Antibody variants against a DUF1499 protein

A glutamate projects from a beta strand in the middle of this site, with more acidic residues along the strand and on a neighboring helix. The target is a DUF1499 domain-containing protein from Rhodohalobacter sp., possibly one domain of it, and the binder is an antibody Fv. Every structure and binding outcome here is a computational prediction, and none comes from an experiment.

Target sequence: MAVYFPLQGSQTSDIPSNPQMHPDIEECPDSPNCIVVSKRFETEADQLYEFLEKAIADLNPHESEADLSELKIKSVFKIPLFGFKDDVLAIVEADGANSVVHIKSSSRVGYSDLGVNRRRVKKIFRKLESYLIVLNNSD

Starting design: VH: EVQLVESGGGLVQPGGSLRLSCAASGFKTPIKSLHWVRQAPGKGLEWVAYISTVWGKESYADSVKGRFTISADTSKNTAYLQMNSLRAEDTAVYYCARNRVGRFGYFAYWGQGTLVTVSS VL: DIQMTQSPSSLSASVGDRVTITCRASQSITYNLAWYQQKPGKAPKLLIYSAIFLQSGVPSRFSGSRSGTDFTLTISSLQPEDFATYYCQQYFKDVYTFGQGTKVEIK

Folding the sequences together gives this model.
């Protein structure tokens, strides 16, 4: 269940109890430095993707490249200390009139990431939800 | 201090070829995507081409498909526009353009442009 | 293809005026629209991205809005440095189209 800002007309979307893994996202290994999260949003896929791009950009990735027609983003984040790198793959797919975002965030090396990948994914969703508030207020 | 610098413009006869270069400097990482946009004298802006080396994609405006080829050499931090079978209507200032890392489809950074003149 | 119809083609205004420029998309492009300012002999300068967000360093007198497929750039109080040509540009699904431009001239 996604946690939303208190928006009128926004509803807490149910992530399906057994959400289908996106075929282009590999499962995480059994290690704390990798996370995959899927969340459903009550907005059209192209619109969600627009805000997802901005949410990721606001986190100042080291590299980020998009496939706008396939609604995909690959990003690399550099950890301030020692320049360690984390990879993010984000994909949006349509779910009728709504959409699902899939995000994988994982470290290239090591076992423990001190929660960095999990916090990054939470920040992405928080920023994405804040952009949805801006959209509602511009009505 | 980010910078995009176009080069390779000049005078060419119809049916001729030119290769434009766009050299990038001051960005955090080598360019992996870039656009070309042109502007005919006294006219508006026209998007021309796009490349992403990460996704292996190239895209072209219908007006240049089959005649122009975009490419990039990340080791030289340079993108190219190979223009073949040039026509008078290709006369324009050619800009290369891109965005800040993580932003796509619109252009925060532009070069100064290089003039291509196609005439007899 | 996605057509962008920009209006007016030109306008005359005085310093201090409110100026409104519009673009209409031939289909839904969501918020995938940018606005640029261009002065003679210069490259375009990004003003607005995603239809409604102000680019860093751009004065707050500039704003953008969307109603369906209609997009508006507003300059709340025109300044001497704002006399220029303005372009909208859509970027929906790797399709990139500019409007034909609006020249803002001194009255």
């Amino acid at each position: 269940m996604a946690v939303y800002f208190p928006l009128q007309g926004s509803q807490t979307s149910d992530i399906p109890s057994n959400p289908q893994m996106h075929p282009d996202i590999e499962e995480c290994p059994d290690s704390p430095n990798c996370i995959v999260v899927s969340k459903r949003f009550e907005t059209e896929a192209d619109q969600l993707y627009e805000f997802l791009e901005k949410a990721i950009a606001d986190l100042n990735p080291h590299e980020s490249e998009a496939d706008l027609s396939e609604l995909k983003i690959k990003s690399v984040f550099k950890i301030p200390l020692f320049g360690f790198k984390d990879d993010v793959l984000a994909i949006v797919e349509a779910d009728g009139a709504n959409s699902v975002v899939h995000i994988k965030s994982s470290s290239r090396v090591g076992y423990s990431d001190l929660g960095v990948n999990r916090r990054r994914v939470k920040k992405i969703f928080r920023k994405l939800e804040s952009y949805l508030i801006v959209l509602n207020n511009s009505d | 201090e980010v910078q995009l610098v176009e080069s390779g413009g000049g005078l060419v006869q119809p049916g001729g070829s030119l290769r434009l270069s766009c050299a990038a400097s001051g960005f955090k990482t080598p360019i992996k995507s870039l656009h070309w946009v042109r502007q005919a004298p006294g006219k508006g802006l026209e998007w021309v081409a796009y490349i992403s080396t990460v996704w292996g994609k190239e895209s072209y405006a219908d007006s240049v498909k089959g005649r122009f080829t975009i490419s990039a050499d990340t080791s030289k931090n340079t993108a190219y526009l190979q223009m073949n079978s040039l026509r008078a209507e290709d006369t324009a200032v050619y800009y290369c353009a891109r965005n800040r890392v993580g932003r796509f489809g619109y252009f925060a950074y532009w070069g100064q442009g290089t003039l291509v003149t196609v005439s007899s | 293809d996605i057509q962008m119809t920009q209006s007016p083609s030109s306008l005359s205004a005085s310093v201090g005026d409110r100026v409104t420029i519009t673009c209409r998309a031939s289909q839904s492009i969501t918020y995938n629209l940018a606005w640029y300012q261009q002065k003679p002999g210069k490259a375009p300068k990004l003003l607005i991205y995603s239809a409604i967000f102000l680019q860093s360093g751009v004065p707050s007198r500039f704003s953008g809005s969307r109603s369906g497929t209609d997009f508006t750039l507003t300059i709340s109080s025109l300044q001497p440095e704002d006399f220029a040509t303005y372009y909208c540009q859509q970027y929906f699904k790797d399709v990139y189209t500019f409007g034909q431009g609006t020249k803002v001239e001194i009255k």

H: and L: mark the binder's heavy and light chains, and unprefixed residues belong to the target. Numbering runs sequentially along each chain. Each variant is built on the current lead, initially the starting design, and compared with it.

Q: After H:S33D/H:V54I, does the binder bind the target more or less avidly?

A: Far less avidly, the prediction suggests, so the lead stays. In the lead, H:Ser33 of CDR-H1 hydrogen-bonds to Glu65, the central glutamate, and H:Val54 of CDR-H2 packs against it. The variant has no reliable pose. Aspartate could repel Glu65, though the bulkier isoleucine may also contribute.

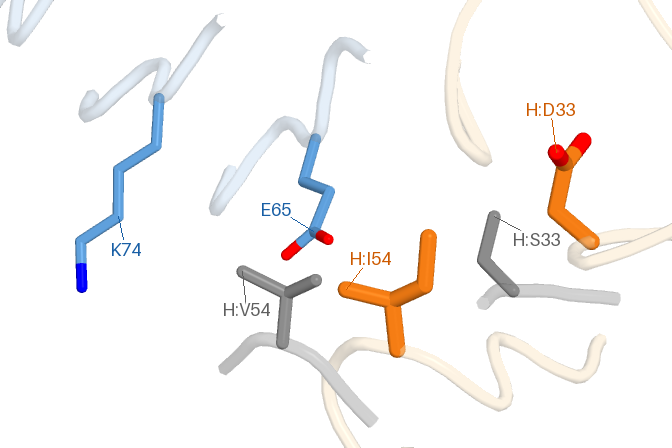
H:S33D and H:V54I near Glu65 and Lys74, with old side chains gray, new ones orange and target residues blue. Only one of the repeated predictions is pictured each time, with dashes for its possible hydrogen bonds; a bond that most other predictions lack is treated as absent in the text.

Q: Is my colleague right that H:W55I/H:F104Y binds more poorly than the current lead?

A: Yes, predicted binding is much poorer, and both mutations are dropped. H:Trp55 in CDR-H2 covers Glu65 to Asp67 and Lys72 to Lys74, hydrogen-bonding to strand backbone. H:Phe104 in CDR-H3 packs between helix residue Glu53 and the strand. The variant cannot be placed with confidence. Isoleucine lacks tryptophan's broad ring and hydrogen-bond donor, and tyrosine's hydroxyl may fit badly.

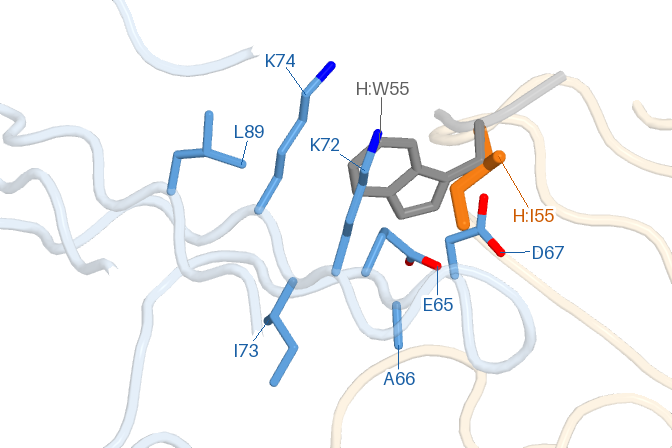
H:W55I, with the variant laid onto the earlier pose, beside Glu65 to Asp67 and Lys72 to Lys74.

Q: I'm curious: does H:T29Y/L:N32H leave the target more firmly bound?

A: No, far less firmly in the model, and the lead stands. H:Thr29 in CDR-H1 rests against His62 and Glu63, while L:Asn32 in CDR-L1 only grazes Glu50. With no convincing pose for the variant, crowding by tyrosine at the strand's start is only a guess.

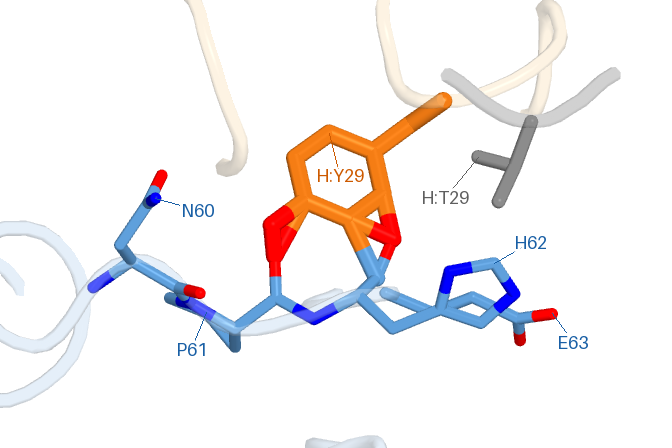
H:T29Y beside Asn60, Pro61, His62 and Glu63.

Q: Does H:S33N/H:Y50G strengthen or weaken the complex?

A: It is predicted to weaken it greatly and is set aside. H:Ser33 bonds to Glu65, and H:Tyr50 in CDR-H2 brushes Ala66, but the variant's placement is uncertain. Asparagine may not reproduce serine's short hydrogen-bond geometry, and losing the tyrosine ring could leave neighboring loops unsupported.

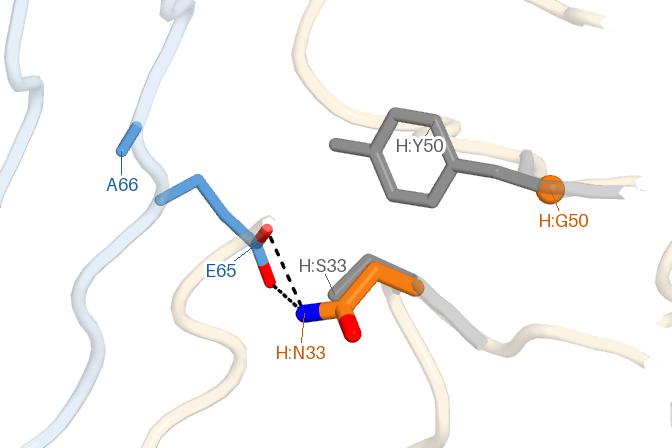
H:S33N and H:Y50G near Glu65 and Ala66.

Q: Should H:S52M/L:I52R be considered a downgrade from the current lead?

A: Yes, a large predicted downgrade, so nothing carries forward. H:Ser52 in CDR-H2 makes only glancing contact with Glu65, as L:Ile52 in CDR-L2 does with Val134. No trustworthy pose emerges, and such faint contacts explain little, though methionine may be too long for the space by Glu65.

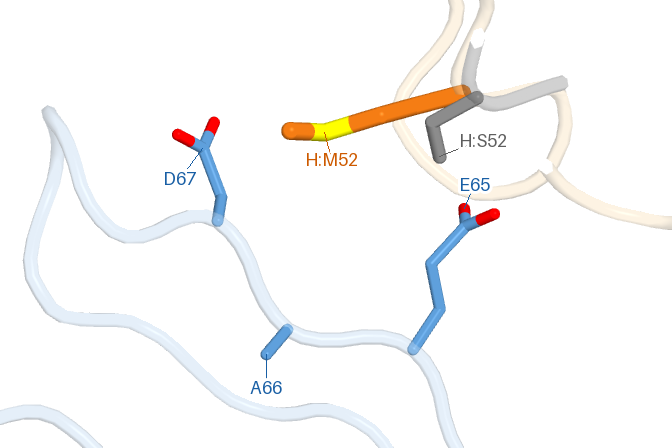
H:S52M near Glu65, Ala66 and Asp67.

Q: Does H:F104E/L:T30L still hold onto the target as well as before?

A: No, it is expected to hold less well, and the lead remains. H:Phe104 packs on Glu53 and Ser64 to Ala66, and L:Thr30 in CDR-L1 on helix residues Asp46 and Gln47. The new arrangement is unresolved. Replacing a ring with a negative charge among glutamates looks costly, although leucine's share is unknown.

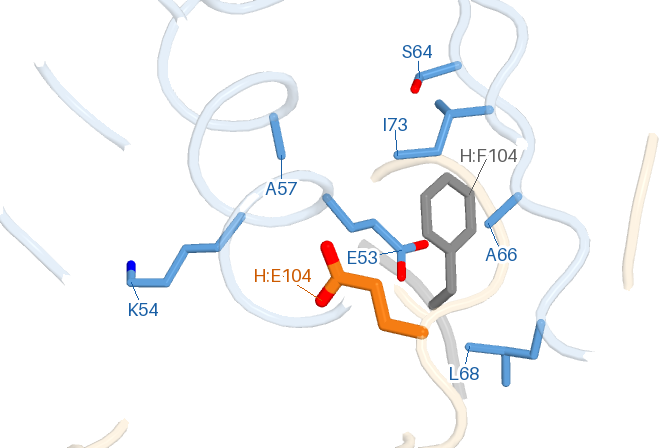
H:F104E among Glu53, Ala57, Ser64, Ala66 and Ile73.

Q: After L:N32R/L:S50T, is the target bound more or less avidly?

A: More avidly, by prediction, and this becomes the current lead. Where L:Asn32 hardly reached Glu50, L:Arg32 packs on Tyr49 and Glu50 and forms salt bridges with Glu50 and Glu53. A long, positive side chain suits this acidic helix face. That plausibly outweighs the losses: L:Thr50 in CDR-L2 gives up serine's bond to Glu50, and H:Phe104 loses its backbone bond to Glu53. Neither mutation is tried alone.

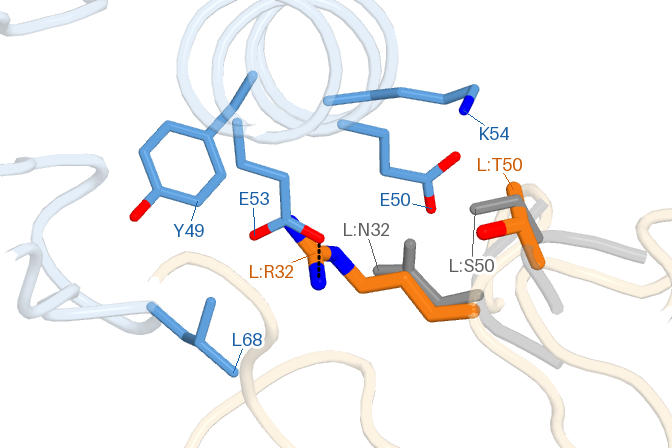
L:N32R and L:S50T near Tyr49, Glu50, Glu53 and Lys54.

Q: Does H:V54Y/L:K93H bind more poorly, as my colleague thinks?

A: Yes, the computed binding is weaker, and the lead is unchanged. H:Tyr54 packs on Glu65 and Lys74 just as valine does. In CDR-L3, L:Lys93 forms a salt bridge with Asp46 and packs on Ser69, whereas histidine only skims Asp46 and Leu68. The lost charge pair is a likely cost, and H:Val101 and H:Phe104 also slip off Ser64.

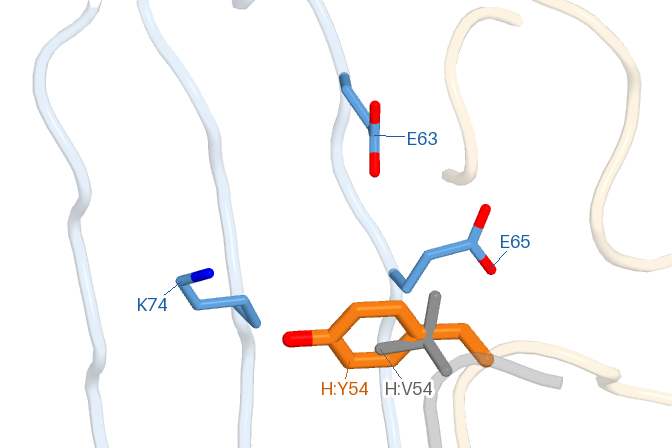
H:V54Y beside Glu63, Glu65 and Lys74.

Q: I would appreciate your insight: does H:V101L/H:R103G bind the target more firmly?

A: Yes, more firmly in the model, making it the current lead. In CDR-H3, H:Val101 packs on Pro61, Glu63 and Ser64; the longer leucine trades Glu63 for Ala57 on the helix. H:Arg103 by now scarcely touches Ala57, and glycine lies lightly against Glu65, Ala66 and Leu68. H:Arg100 gains hydrogen bonds to Asn60 and the Ala57 backbone, and H:Lys28 also bonds to Asn60, though some packing on Glu65 and Lys74 goes. Leucine's reach and glycine's flexibility may together seat the loop better.

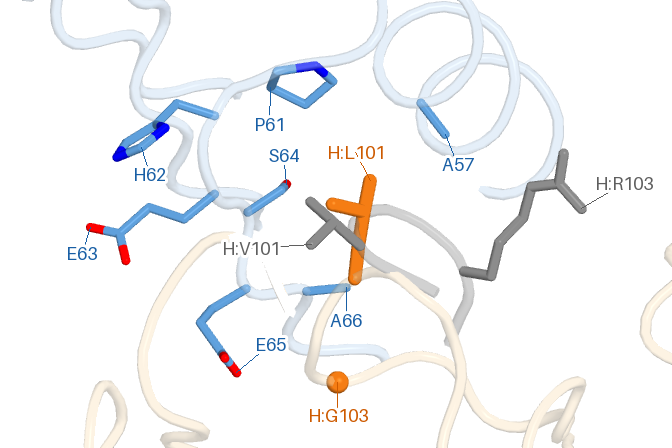
H:V101L and H:R103G near Ala57 and Pro61 to Ala66.

Q: Is the complex strengthened or weakened by H:G105K/L:D94G?

A: Weakened, according to the prediction, so neither mutation is kept. H:Gly105 in CDR-H3 grazes Leu68, and lysine packs against it. L:Asp94 in CDR-L3 sits near the like-charged Asp67 but hydrogen-bonds to Ser69; glycine makes no lasting contact. L:Lys93 also leaves Ser69. That loop anchor may be worth more than relief from repulsion, or lysine may crowd the interface.

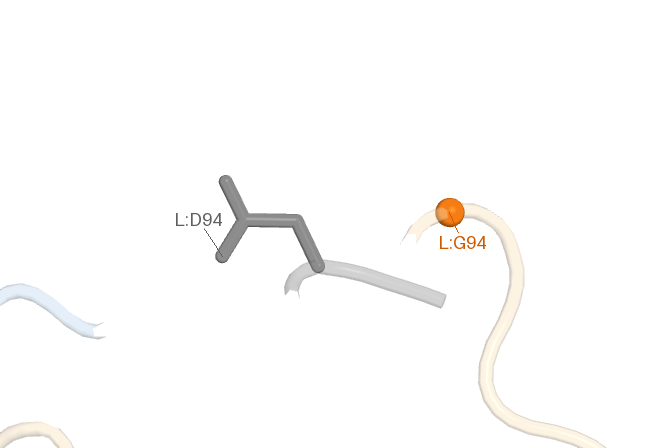
L:D94G, with the old binder laid onto the new pose and no target residue near enough to draw.

Q: We would like to know whether H:S33W/H:L101V counts as a downgrade.

A: Yes, a steep one in predicted binding, and it is discarded. It removes the H:Ser33 hydroxyl that bonds to Glu65 and shortens H:Leu101, which spans Ala57, Pro61 and Ser64. No dependable pose results. Since valine is tolerated in earlier leads, tryptophan's bulk is the stronger suspect.

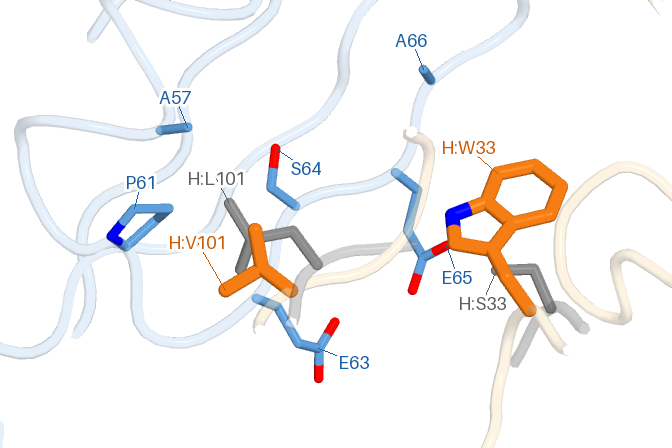
H:S33W and H:L101V near Ala57, Pro61 and Glu63 to Ala66.

Q: With H:S33G/H:G105H, does the binder hold on as well as before?

A: No, its modelled hold is far weaker, and the lead stays. H:Gly33 bonds to Glu65 through its backbone in place of serine's contact, and H:His105 packs on Leu68, which glycine only brushes. CDR-H2 gains contacts, but H:Lys28 leaves Asn60 and His62, and H:Gly102 loses its backbone pairing with Ser64. Histidine may push CDR-H3 off the strand, or the missing serine may loosen the fit.

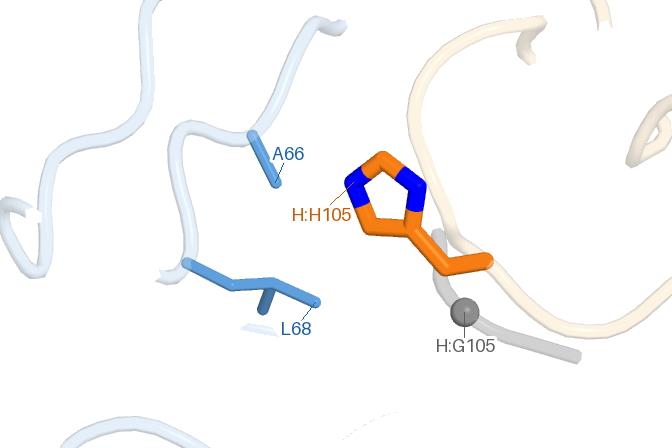
H:G105H beside Ala66 and Leu68.

Q: Does H:K28H/H:S52R make binding more or less avid?

A: Much less avid, the computation indicates, and it is not adopted. H:Lys28 in CDR-H1 bonds to Asn60 and packs on His62, while H:Ser52 just reaches Glu65. The variant's position is unclear. Histidine lacks lysine's reach, and arginine, despite a complementary charge, may be too long here, like methionine.

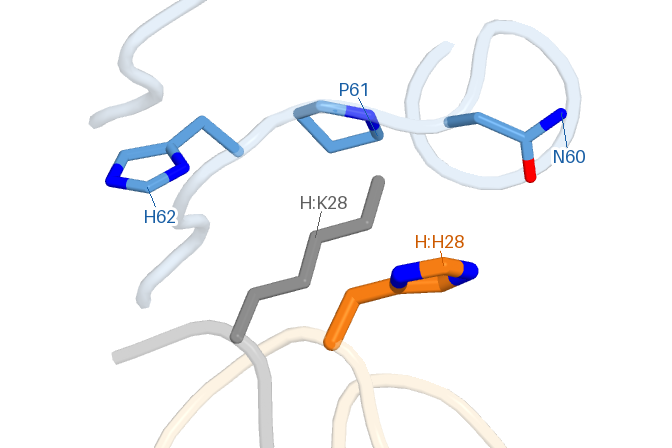
H:K28H near Asn60, Pro61 and His62.

Q: My colleague thinks H:S52N/H:V54F binds more poorly than the current lead. Is that so?

A: No, it is predicted to bind more strongly and takes the lead. H:Asn52 turns serine's faint contact into a hydrogen bond with Glu65. H:Phe54 covers Glu65 and Lys74, where this lead's valine reaches only Glu65. H:Lys32 and H:Trp55 regain packing on Glu65 and H:Phe104 meets Ile73, although H:Lys28 loses its Asn60 bond. A compact donor and a flat ring appear to enclose the glutamate well, but their contributions cannot be separated.

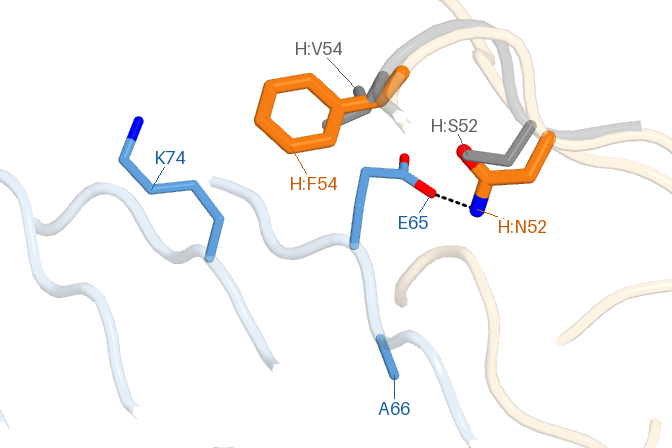
H:S52N and H:V54F around Glu65, Ala66 and Lys74.

This last variant is the best overall, carrying H:S52N/H:V54F/H:V101L/H:R103G and L:N32R/L:S50T. Its interface is confidently modelled, and its predicted binding is far better than at the start.

Final design: VH: EVQLVESGGGLVQPGGSLRLSCAASGFKTPIKSLHWVRQAPGKGLEWVAYINTFWGKESYADSVKGRFTISADTSKNTAYLQMNSLRAEDTAVYYCARNRLGGFGYFAYWGQGTLVTVSS VL: DIQMTQSPSSLSASVGDRVTITCRASQSITYRLAWYQQKPGKAPKLLIYTAIFLQSGVPSRFSGSRSGTDFTLTISSLQPEDFATYYCQQYFKDVYTFGQGTKVEIK

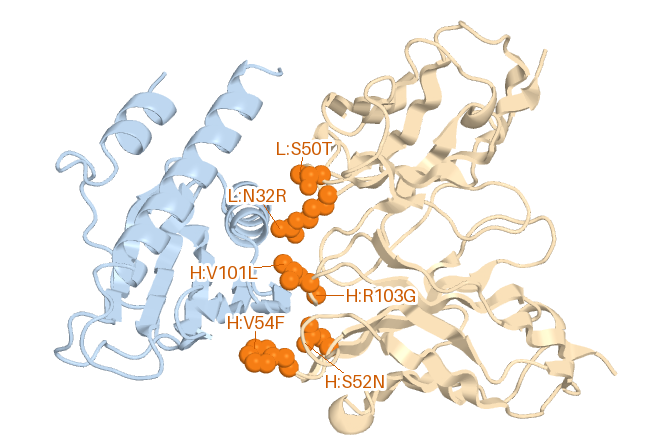
The whole final complex, with the target pale blue, the binder pale orange and side chains that differ from the start as orange spheres.

Q: What does this target want from a binder?

A: The predictions favor compact hydrogen-bond donors around Glu65, namely H:Ser33 and H:Asn52, with aromatic cover from H:Phe54 and H:Trp55 extending toward Lys74. Between helix and strand, they favor hydrophobic H:Leu101 and H:Phe104 in a glycine-rich loop, where H:Gly102 pairs with the strand backbone. The surrounding acids suit long, positive side chains: H:Lys32 at Glu63, H:Lys57 at Asp67, L:Arg32 at Asp46 and Glu50, and L:Lys93 at Asp46.

They disfavor replacing H:Ser33, H:Trp55 or H:Phe104, putting long side chains at H:52, enlarging H:Gly105, and giving up the contacts of L:Lys93 or L:Asp94. Because every variant changes two residues, each preference about a single position remains an inference.